Engineer: The target is the transcriptional activator HlyU from a Phyllobacteriaceae bacterium.

Its sequence is: MSFLKKLFGLGGAAAPADEPAAETRDYKGYVIAAAPLREGAQWRLAGSVSRETDKGRQEHRFIRADVFADRADAIRFAFMKGERLVDELGENVFL

The starting nanobody is: QVQLQESGGGLVQAGGSLRLSCAASGNTFSLLLMGWYRQAPGKEREFVAAISWEGRTGYADSVKGRFTISRDNAKNTVYLQMNSLKPEDTAVYYCASIGSDYWGQGTQVTVSS

Predicted structure:
């Protein structure tokens, strides 16, 4: 699991200066983050679903095979994936 | 990359049981959260059950108490034991790597009244 924090840049280290900040959206009590990964001239669909609870933060990270030339498309589809995970699984996404 | 192959579907009378199997291969990240979905004709695909690598499970309300998901990590296999089957359980059942969106080809389950 630690390689995923390194891959997403979520381990508390400062983001690389040339990498855009992740975009987030509140959805049905969850936070969905769209955080595409740059791969040359393309962007890999990636992100997370998270929720704060009394017991701490829960998080599910996803990376898909899909790549896009336009970062905005990767962002849009990352939000769609996160929202679908919430709609289908709810809290089971954190098992 | 991940490969998923379901087996164990078939025709069964209402009240009967079936056990589905999903043979899986792939990187560790893709196998951490595995699940079963189903799709009946004319309906959207719906979540059935999920299991973490550590064996924590969750179920859709419509199948709780009747279906049991399990896994054998030594064999890279995920199972769905389906008991007390109803005609409304009729669907194609898909094994999935949930986080990575890999899917098997599906296995048909038909429950007759």
């Amino acid at each position: 699991m630690s390689f995923l924090k390194k891959l997403f840049g979520l381990g508390g280290a400062a983001a690389p200066a040339d990498e855009p900040a992740a975009e987030t959206r509140d959805y049905k009590g969850y936070v969905i983050a769209a955080a595409p990964l740059r791969e040359g001239a393309q962007w890999r669909l990636a992100g997370s679903v998270s929720r704060e609870t009394d017991k701490g933060r829960q998080e599910h990270r996803f990376i898909r095979a899909d790549v896009f030339a336009d970062r905005a498309d990767a962002i849009r589809f990352a939000f769609m994936k996160g929202e679908r995970l919430v709609d289908e699984l709810g809290e089971n996404v954190f098992l | 990359q991940v490969q998923l192959q379901e087996s164990g579907g078939g025709l069964v009378q209402a009240g009967g049981s079936l056990r589905l199997s999903c043979a899986a291969s792939g990187n560790t990240f893709s196998l951490l959260l595995m699940g079963w979905y189903r799709q009946a004709p004319g309906k959207e695909r719906e979540f059935v059950a999920a299991i973490s690598w550590e064996g924590r499970t969750g179920y859709a309300d419509s199948v709780k108490g009747r279906f049991t998901i399990s896994r054998d990590n030594a064999k890279n296999t995920v199972y769905l034991q389906m008991n007390s089957l109803k005609p409304e359980d009729t669907a194609v059942y898909y094994c999935a790597s949930i986080g990575s969106d890999y899917w098997g080809q599906g296995t048909q389950v038909t429950v007759s009244s």

Analyst: Every structure and every effect on binding here comes from computational prediction, not measurement.

Engineer: Numbering each chain sequentially, what happens with alanine in place of Thr57 and glutamate in place of Gly58, in the binder's CDR2?

Analyst: The pair is predicted to be severely damaging. Both original residues only graze target Leu95, and Gly58 also brushes target Asn92. The candidate has no reliable pose, so its contacts are unknown. Position 58 may lack room for a side chain, but these changes can't be judged separately.

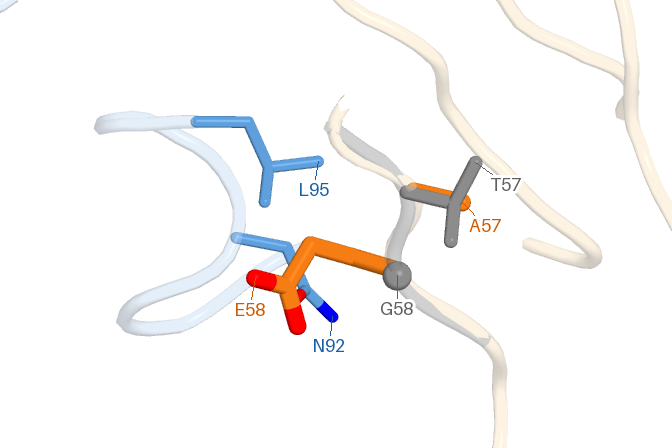
Glutamate in place of Gly58 and alanine in place of Thr57, overlaid on the earlier pose, with old side chains gray, new ones orange, and target Asn92 and Leu95 blue. Only one of the repeated predictions is pictured each time, with dashes for its possible hydrogen bonds; the text follows the consensus of the predictions, so the two can differ.

Engineer: Also in CDR2, what about leucine in place of both Ala50 and Arg56?

Analyst: That is predicted to be very damaging too. Ala50 hardly meets target Leu95, whereas Arg56 rests against it and hydrogen-bonds to its backbone. A leucine side chain cannot make that bond, which may contribute, though no dependable complex emerges to check.

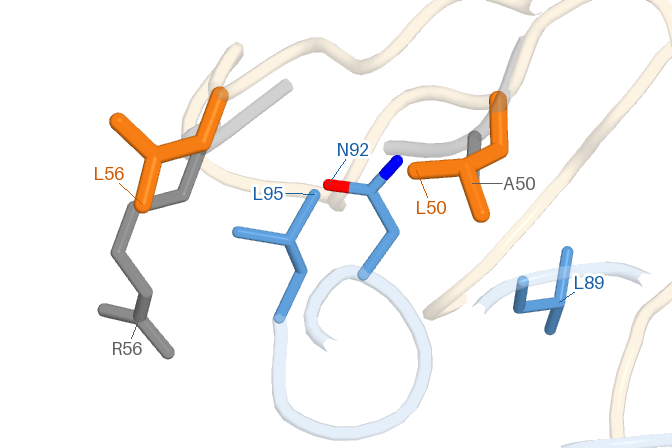
Leucine in place of Ala50 and Arg56, with target Leu89, Asn92 and Leu95.

Engineer: In CDR3, how does aspartate in place of both Ile98 and Ser100 fare?

Analyst: It is predicted to be damaging. Ile98 lies against target Leu89, and Ser100 skims target Ile63 and Arg64. Asp98 instead hydrogen-bonds to target His60 and Lys81, and the two aspartates form salt bridges with target Lys81 and Arg84. But Asp100 sits near the target's negative Glu88. That repulsion and the lost hydrophobic contact may outweigh the new bonds.

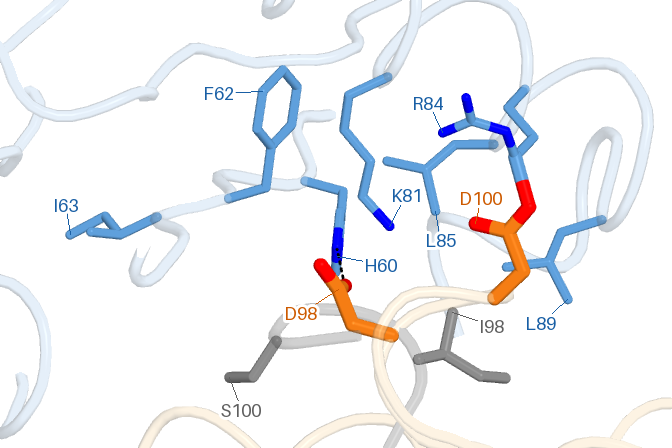
Aspartate in place of Ile98 and Ser100, with target His60, Lys81, Arg84 and Leu89.

Engineer: And glycine in place of Ser100, alone?

Analyst: The prediction is that it's damaging. Serine's faint contact with target Ile63 disappears, while that with target Arg64 remains. So small a difference explains little, though glycine might leave the loop too flexible.

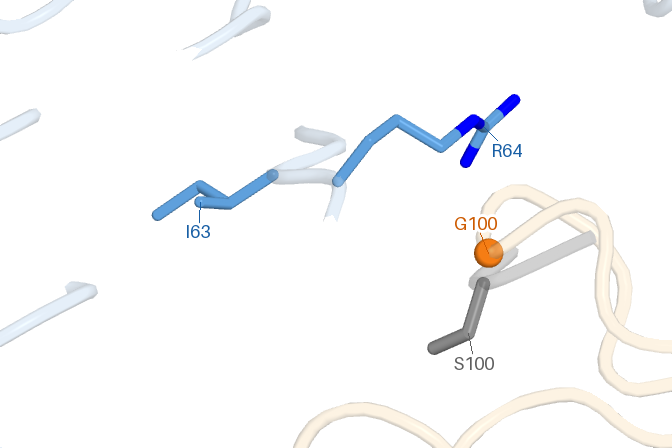
Glycine in place of Ser100, with target Ile63 and Arg64.

Engineer: What comes of leucine in place of Phe29 in CDR1, with threonine in place of Gly58?

Analyst: This candidate is predicted to be highly damaging. In the baseline, Phe29 leans on target Leu4 and Gly58 lies near target Asn92 and Leu95. After the changes, the binder can't be placed with confidence. Threonine's branched side chain could be hard to fit, but its effect isn't isolated.

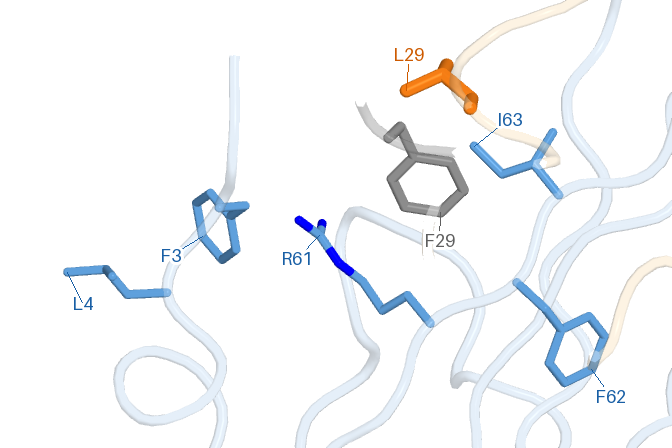
Leucine in place of Phe29, with target Phe3, Leu4 and Phe62.

Engineer: Suppose CDR3 has tyrosine in place of Asp101.

Analyst: That change is predicted to be damaging. Asp101 forms salt bridges with target Arg64 and Lys81. Tyrosine still contacts both, reaches target Arg84 and adds a backbone hydrogen bond to Arg64, but it has no charge. This positive patch appears to prefer an acidic partner to a larger contact surface.

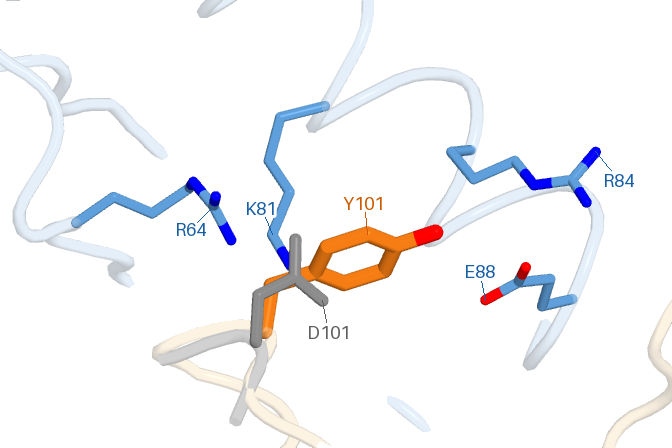
Tyrosine in place of Asp101, with target Arg64, Lys81 and Arg84.

Engineer: How about isoleucine in place of Leu33 in CDR1, plus glutamine in place of Gly58?

Analyst: Together they are predicted to be severely damaging, so the starting design remains the baseline. Leu33 nestles against target His60, Val93 and Leu95, and the candidate gives no trustworthy pose to compare. Isoleucine's different branching could matter, as could losing the binder's Gly58 again.

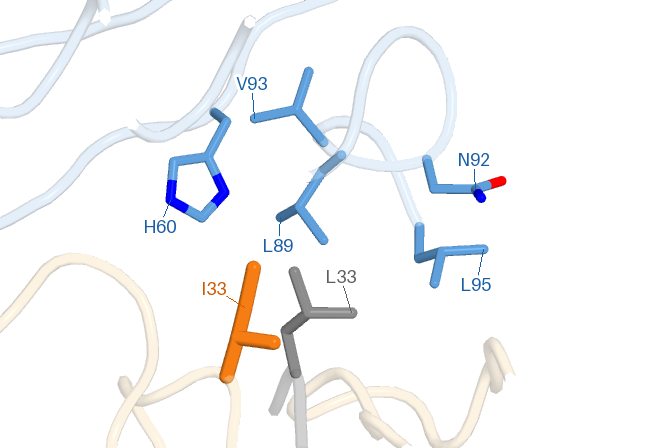
Isoleucine in place of Leu33, with target His60, Val93 and Leu95.

Engineer: What does asparagine in place of Phe29 do in CDR1?

Analyst: It is predicted to be advantageous, and this candidate becomes the baseline. The contact with target Leu4 goes, and Asn29 finds no stable partner. Elsewhere, the binder's framework gains contacts, Tyr37 with target Leu89 and Phe47 with target Asn92. Releasing CDR1 may let the framework settle better, though that is an indirect explanation.

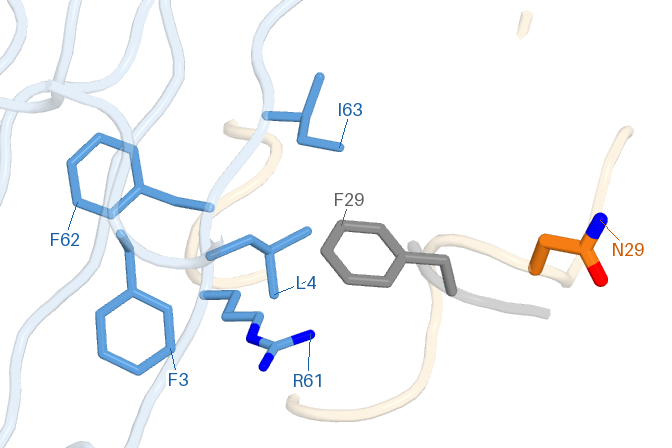
Asparagine in place of Phe29, with target Phe3, Leu4 and Phe62.

Engineer: With Asn29 kept, what about asparagine in place of Ser52 in CDR2 and lysine in place of Asp101?

Analyst: The combination is predicted to be strongly damaging. Asn52 meets target Leu95 as serine does, but the binder's Arg56 loses its hold on that residue. Lys101 trades both salt bridges for a contact with target Ala65. A positive charge probably suits target Arg64 and Lys81 poorly, although either change could contribute.

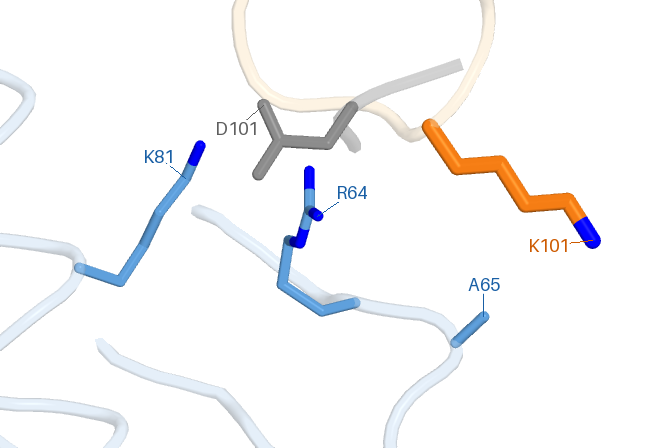
Lysine in place of Asp101, with target Arg64, Ala65 and Lys81.

Engineer: What if the binder has serine in place of Leu33 and glycine in place of Ala50?

Analyst: Those are predicted to be very damaging. Leu33's hydrophobic contacts with target Val93 and Leu95 give way to a serine hydrogen bond to the Leu95 backbone. Position 50 only grazes Leu95 either way, and the binder's Asp101 sits less snugly against target Lys81. The new bond may be poor compensation for the lost packing.

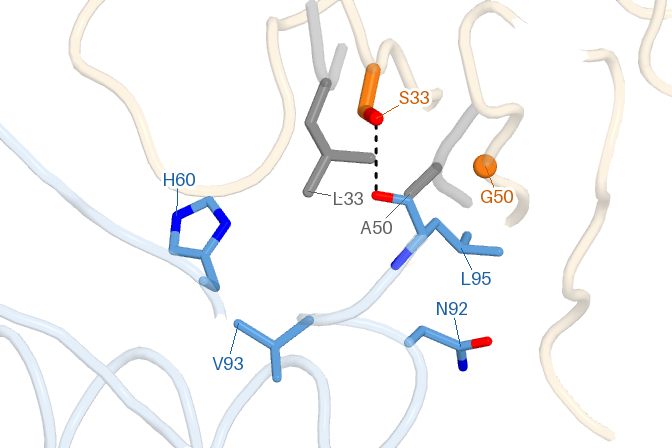
Serine in place of Leu33 and glycine in place of Ala50, with target Val93 and Leu95.

Engineer: And alanine in place of Leu33 by itself?

Analyst: On its own, that is predicted to be severely damaging. Alanine scarcely reaches target Leu95 and no longer meets Val93. Binder Arg56 also loses its hydrogen bond, and Asp101 its packing against target Lys81. In this baseline, leucine's bulk seems to support the surrounding interface.

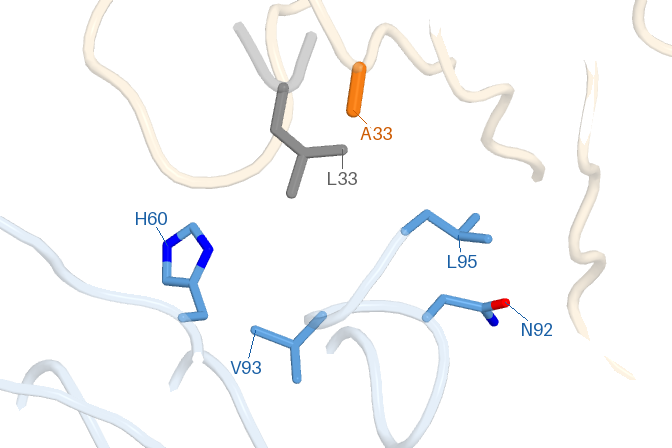
Alanine in place of Leu33, with target His60, Val93 and Leu95.

Engineer: Back in CDR2, how does valine in place of Thr57 do?

Analyst: It is predicted to be tolerated, leaving things about level, and the baseline keeps threonine. Both residues make only glancing contact with target Leu95. Their shapes are similar, so the hydroxyl seems to add little.

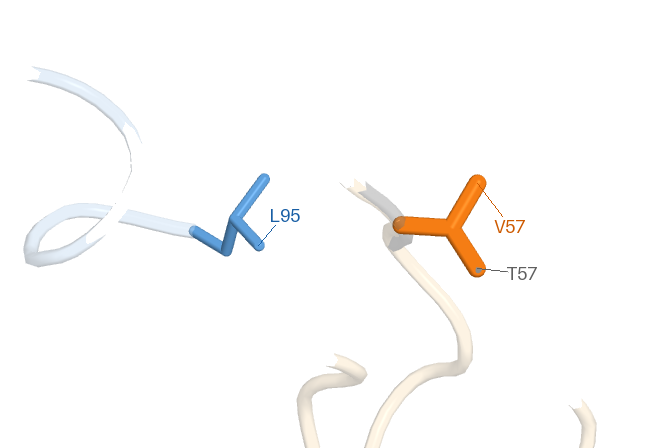
Valine in place of Thr57 near target Leu95, with the old binder overlaid on the new pose.

Engineer: Next door, what about aspartate in place of Gly58?

Analyst: This single change is predicted to be highly damaging. Glycine makes just light contact with target Asn92 and Leu95, yet aspartate leaves no convincing pose. Crowding, backbone strain or charge could each be responsible.

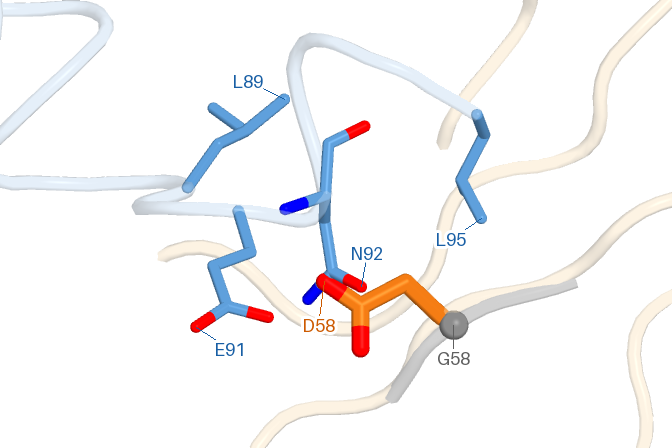
Aspartate in place of Gly58, overlaid on the earlier pose, with target Glu91, Asn92 and Leu95.

Engineer: In CDR3, what follows from proline in place of Ile98 and tryptophan in place of Asp101?

Analyst: A strongly damaging result is predicted. Proline keeps the contact with target Leu89 and adds a backbone hydrogen bond to Lys81, while tryptophan spreads over target Phe77, Met80, Lys81 and Arg84. However, Asp101's salt bridges vanish, as does one between binder Arg45 and target Glu88. Charge pairing again seems worth more than bulk, though proline may also distort the loop.

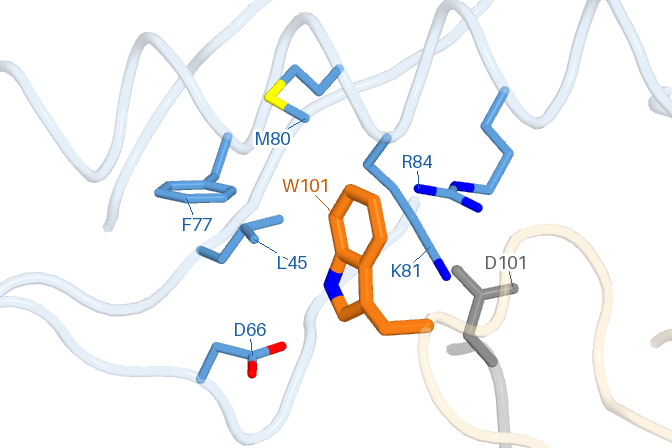
Tryptophan in place of Asp101, with target Phe77, Met80, Lys81 and Arg84, and the old binder overlaid on the new pose.

Engineer: What is the effect of asparagine in place of Gly58?

Analyst: It is predicted to be very damaging, again with no reliable placement on the target. Asparagine is neutral, so charge alone can't explain the pattern. Every replacement of Gly58 behaves this way, suggesting either tight space beside target Asn92 and Leu95 or a backbone shape that needs glycine.

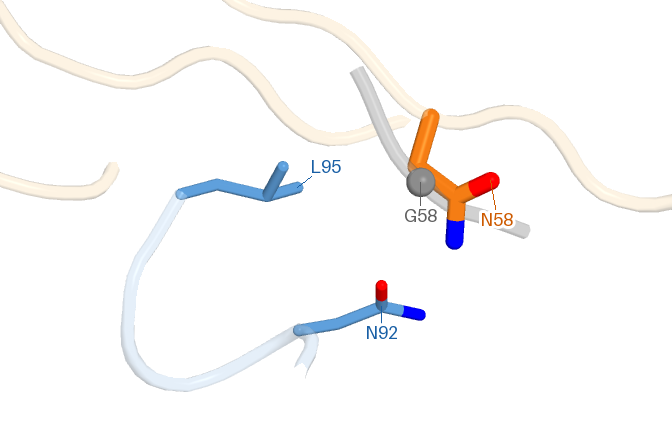
Asparagine in place of Gly58, with target Asn92 and Leu95.

Engineer: How about threonine in place of Ser52 in CDR2, with leucine in place of Gly99 in CDR3?

Analyst: The pair is predicted to be advantageous, and both enter the baseline. Thr52 preserves the contact with target Leu95. Where Gly99 merely skims the surface, leucine rests on His60 and Phe62 in a target strand. Binder Tyr59 and Ile98 gain backbone hydrogen bonds to target Asn92 and Lys81, respectively, although Leu33 leaves target Val93 and Leu95, and Tyr37 leaves target Leu89. Filling space beside the strand plausibly helps, but neither change can take sole credit.

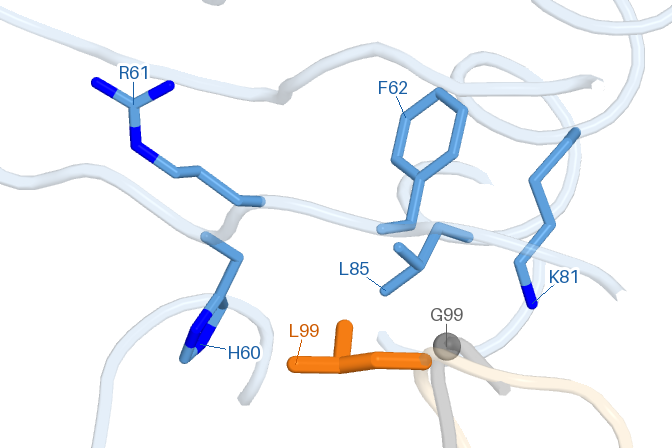
Leucine in place of Gly99, with target His60, Arg61 and Phe62.

Engineer: At that same position, what about lysine in place of Leu99?

Analyst: Lysine is predicted to be advantageous and is carried forward. It stays against target His60, gives up leucine's contact with Phe62, and hydrogen-bonds to the backbone of target Arg61. Its own backbone pairs with that of target Ile63, while binder Leu33 loses contact with His60. A long chain with a polar tip may suit this strand by offering both packing and hydrogen bonding.

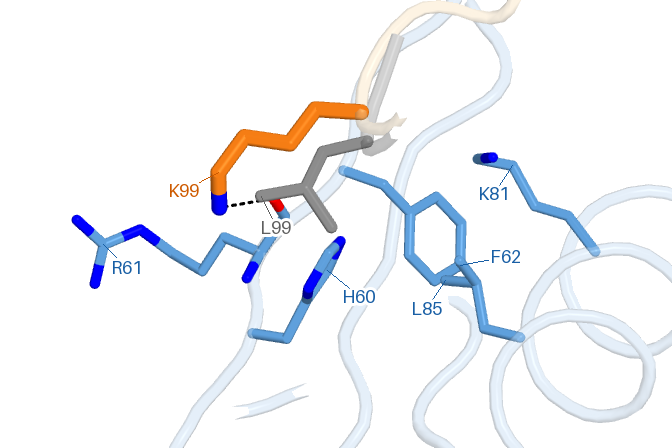
Lysine in place of Leu99, with target His60, Arg61 and Phe62.

Engineer: Which design comes out best overall?

Analyst: The one with asparagine in place of Phe29, threonine in place of Ser52 and lysine in place of Gly99. Together these are predicted to be strongly advantageous over the start, with a confidently modelled interface.

Its sequence is: QVQLQESGGGLVQAGGSLRLSCAASGNTNSLLLMGWYRQAPGKEREFVAAITWEGRTGYADSVKGRFTISRDNAKNTVYLQMNSLKPEDTAVYYCASIKSDYWGQGTQVTVSS

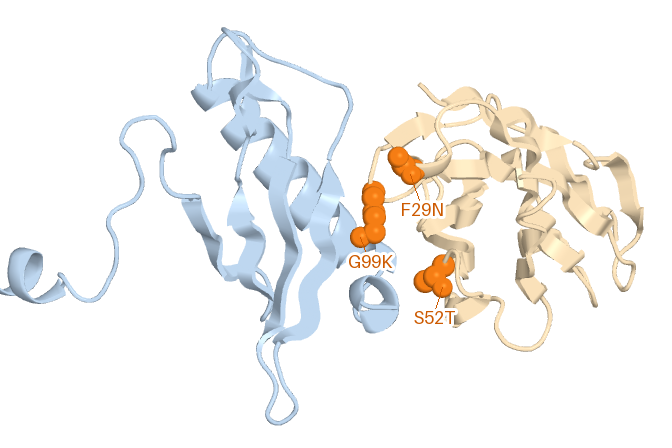
The whole final complex, with the target pale blue, the binder pale orange, and the changed side chains Asn29, Thr52 and Lys99 as orange spheres.

Engineer: So what does this target want from a binder?

Analyst: In CDR3, the predictions favor acidic Asp101 against target Arg64 and Lys81, hydrophobic Ile98 on target Leu89, and long, hydrogen-bonding Lys99 along the target strand from His60 to Ile63. In the framework, aromatic Tyr37 and Phe47 cover the target helix at Glu88 and Leu89, and Arg45 pairs with Glu88, though no candidate varies those three. In CDR2, Thr52 and Arg56 hold the target's terminal Leu95, and the Tyr59 backbone bonds to target Asn92. In CDR1, asparagine is preferred to phenylalanine at 29.

The predictions disfavor replacing the binder's Gly58, shrinking Leu33, putting glycine at 100 or removing the negative charge at 101. They favor keeping that salt-bridging aspartate over adding aromatic bulk, and keeping Gly58 even though it makes so little contact.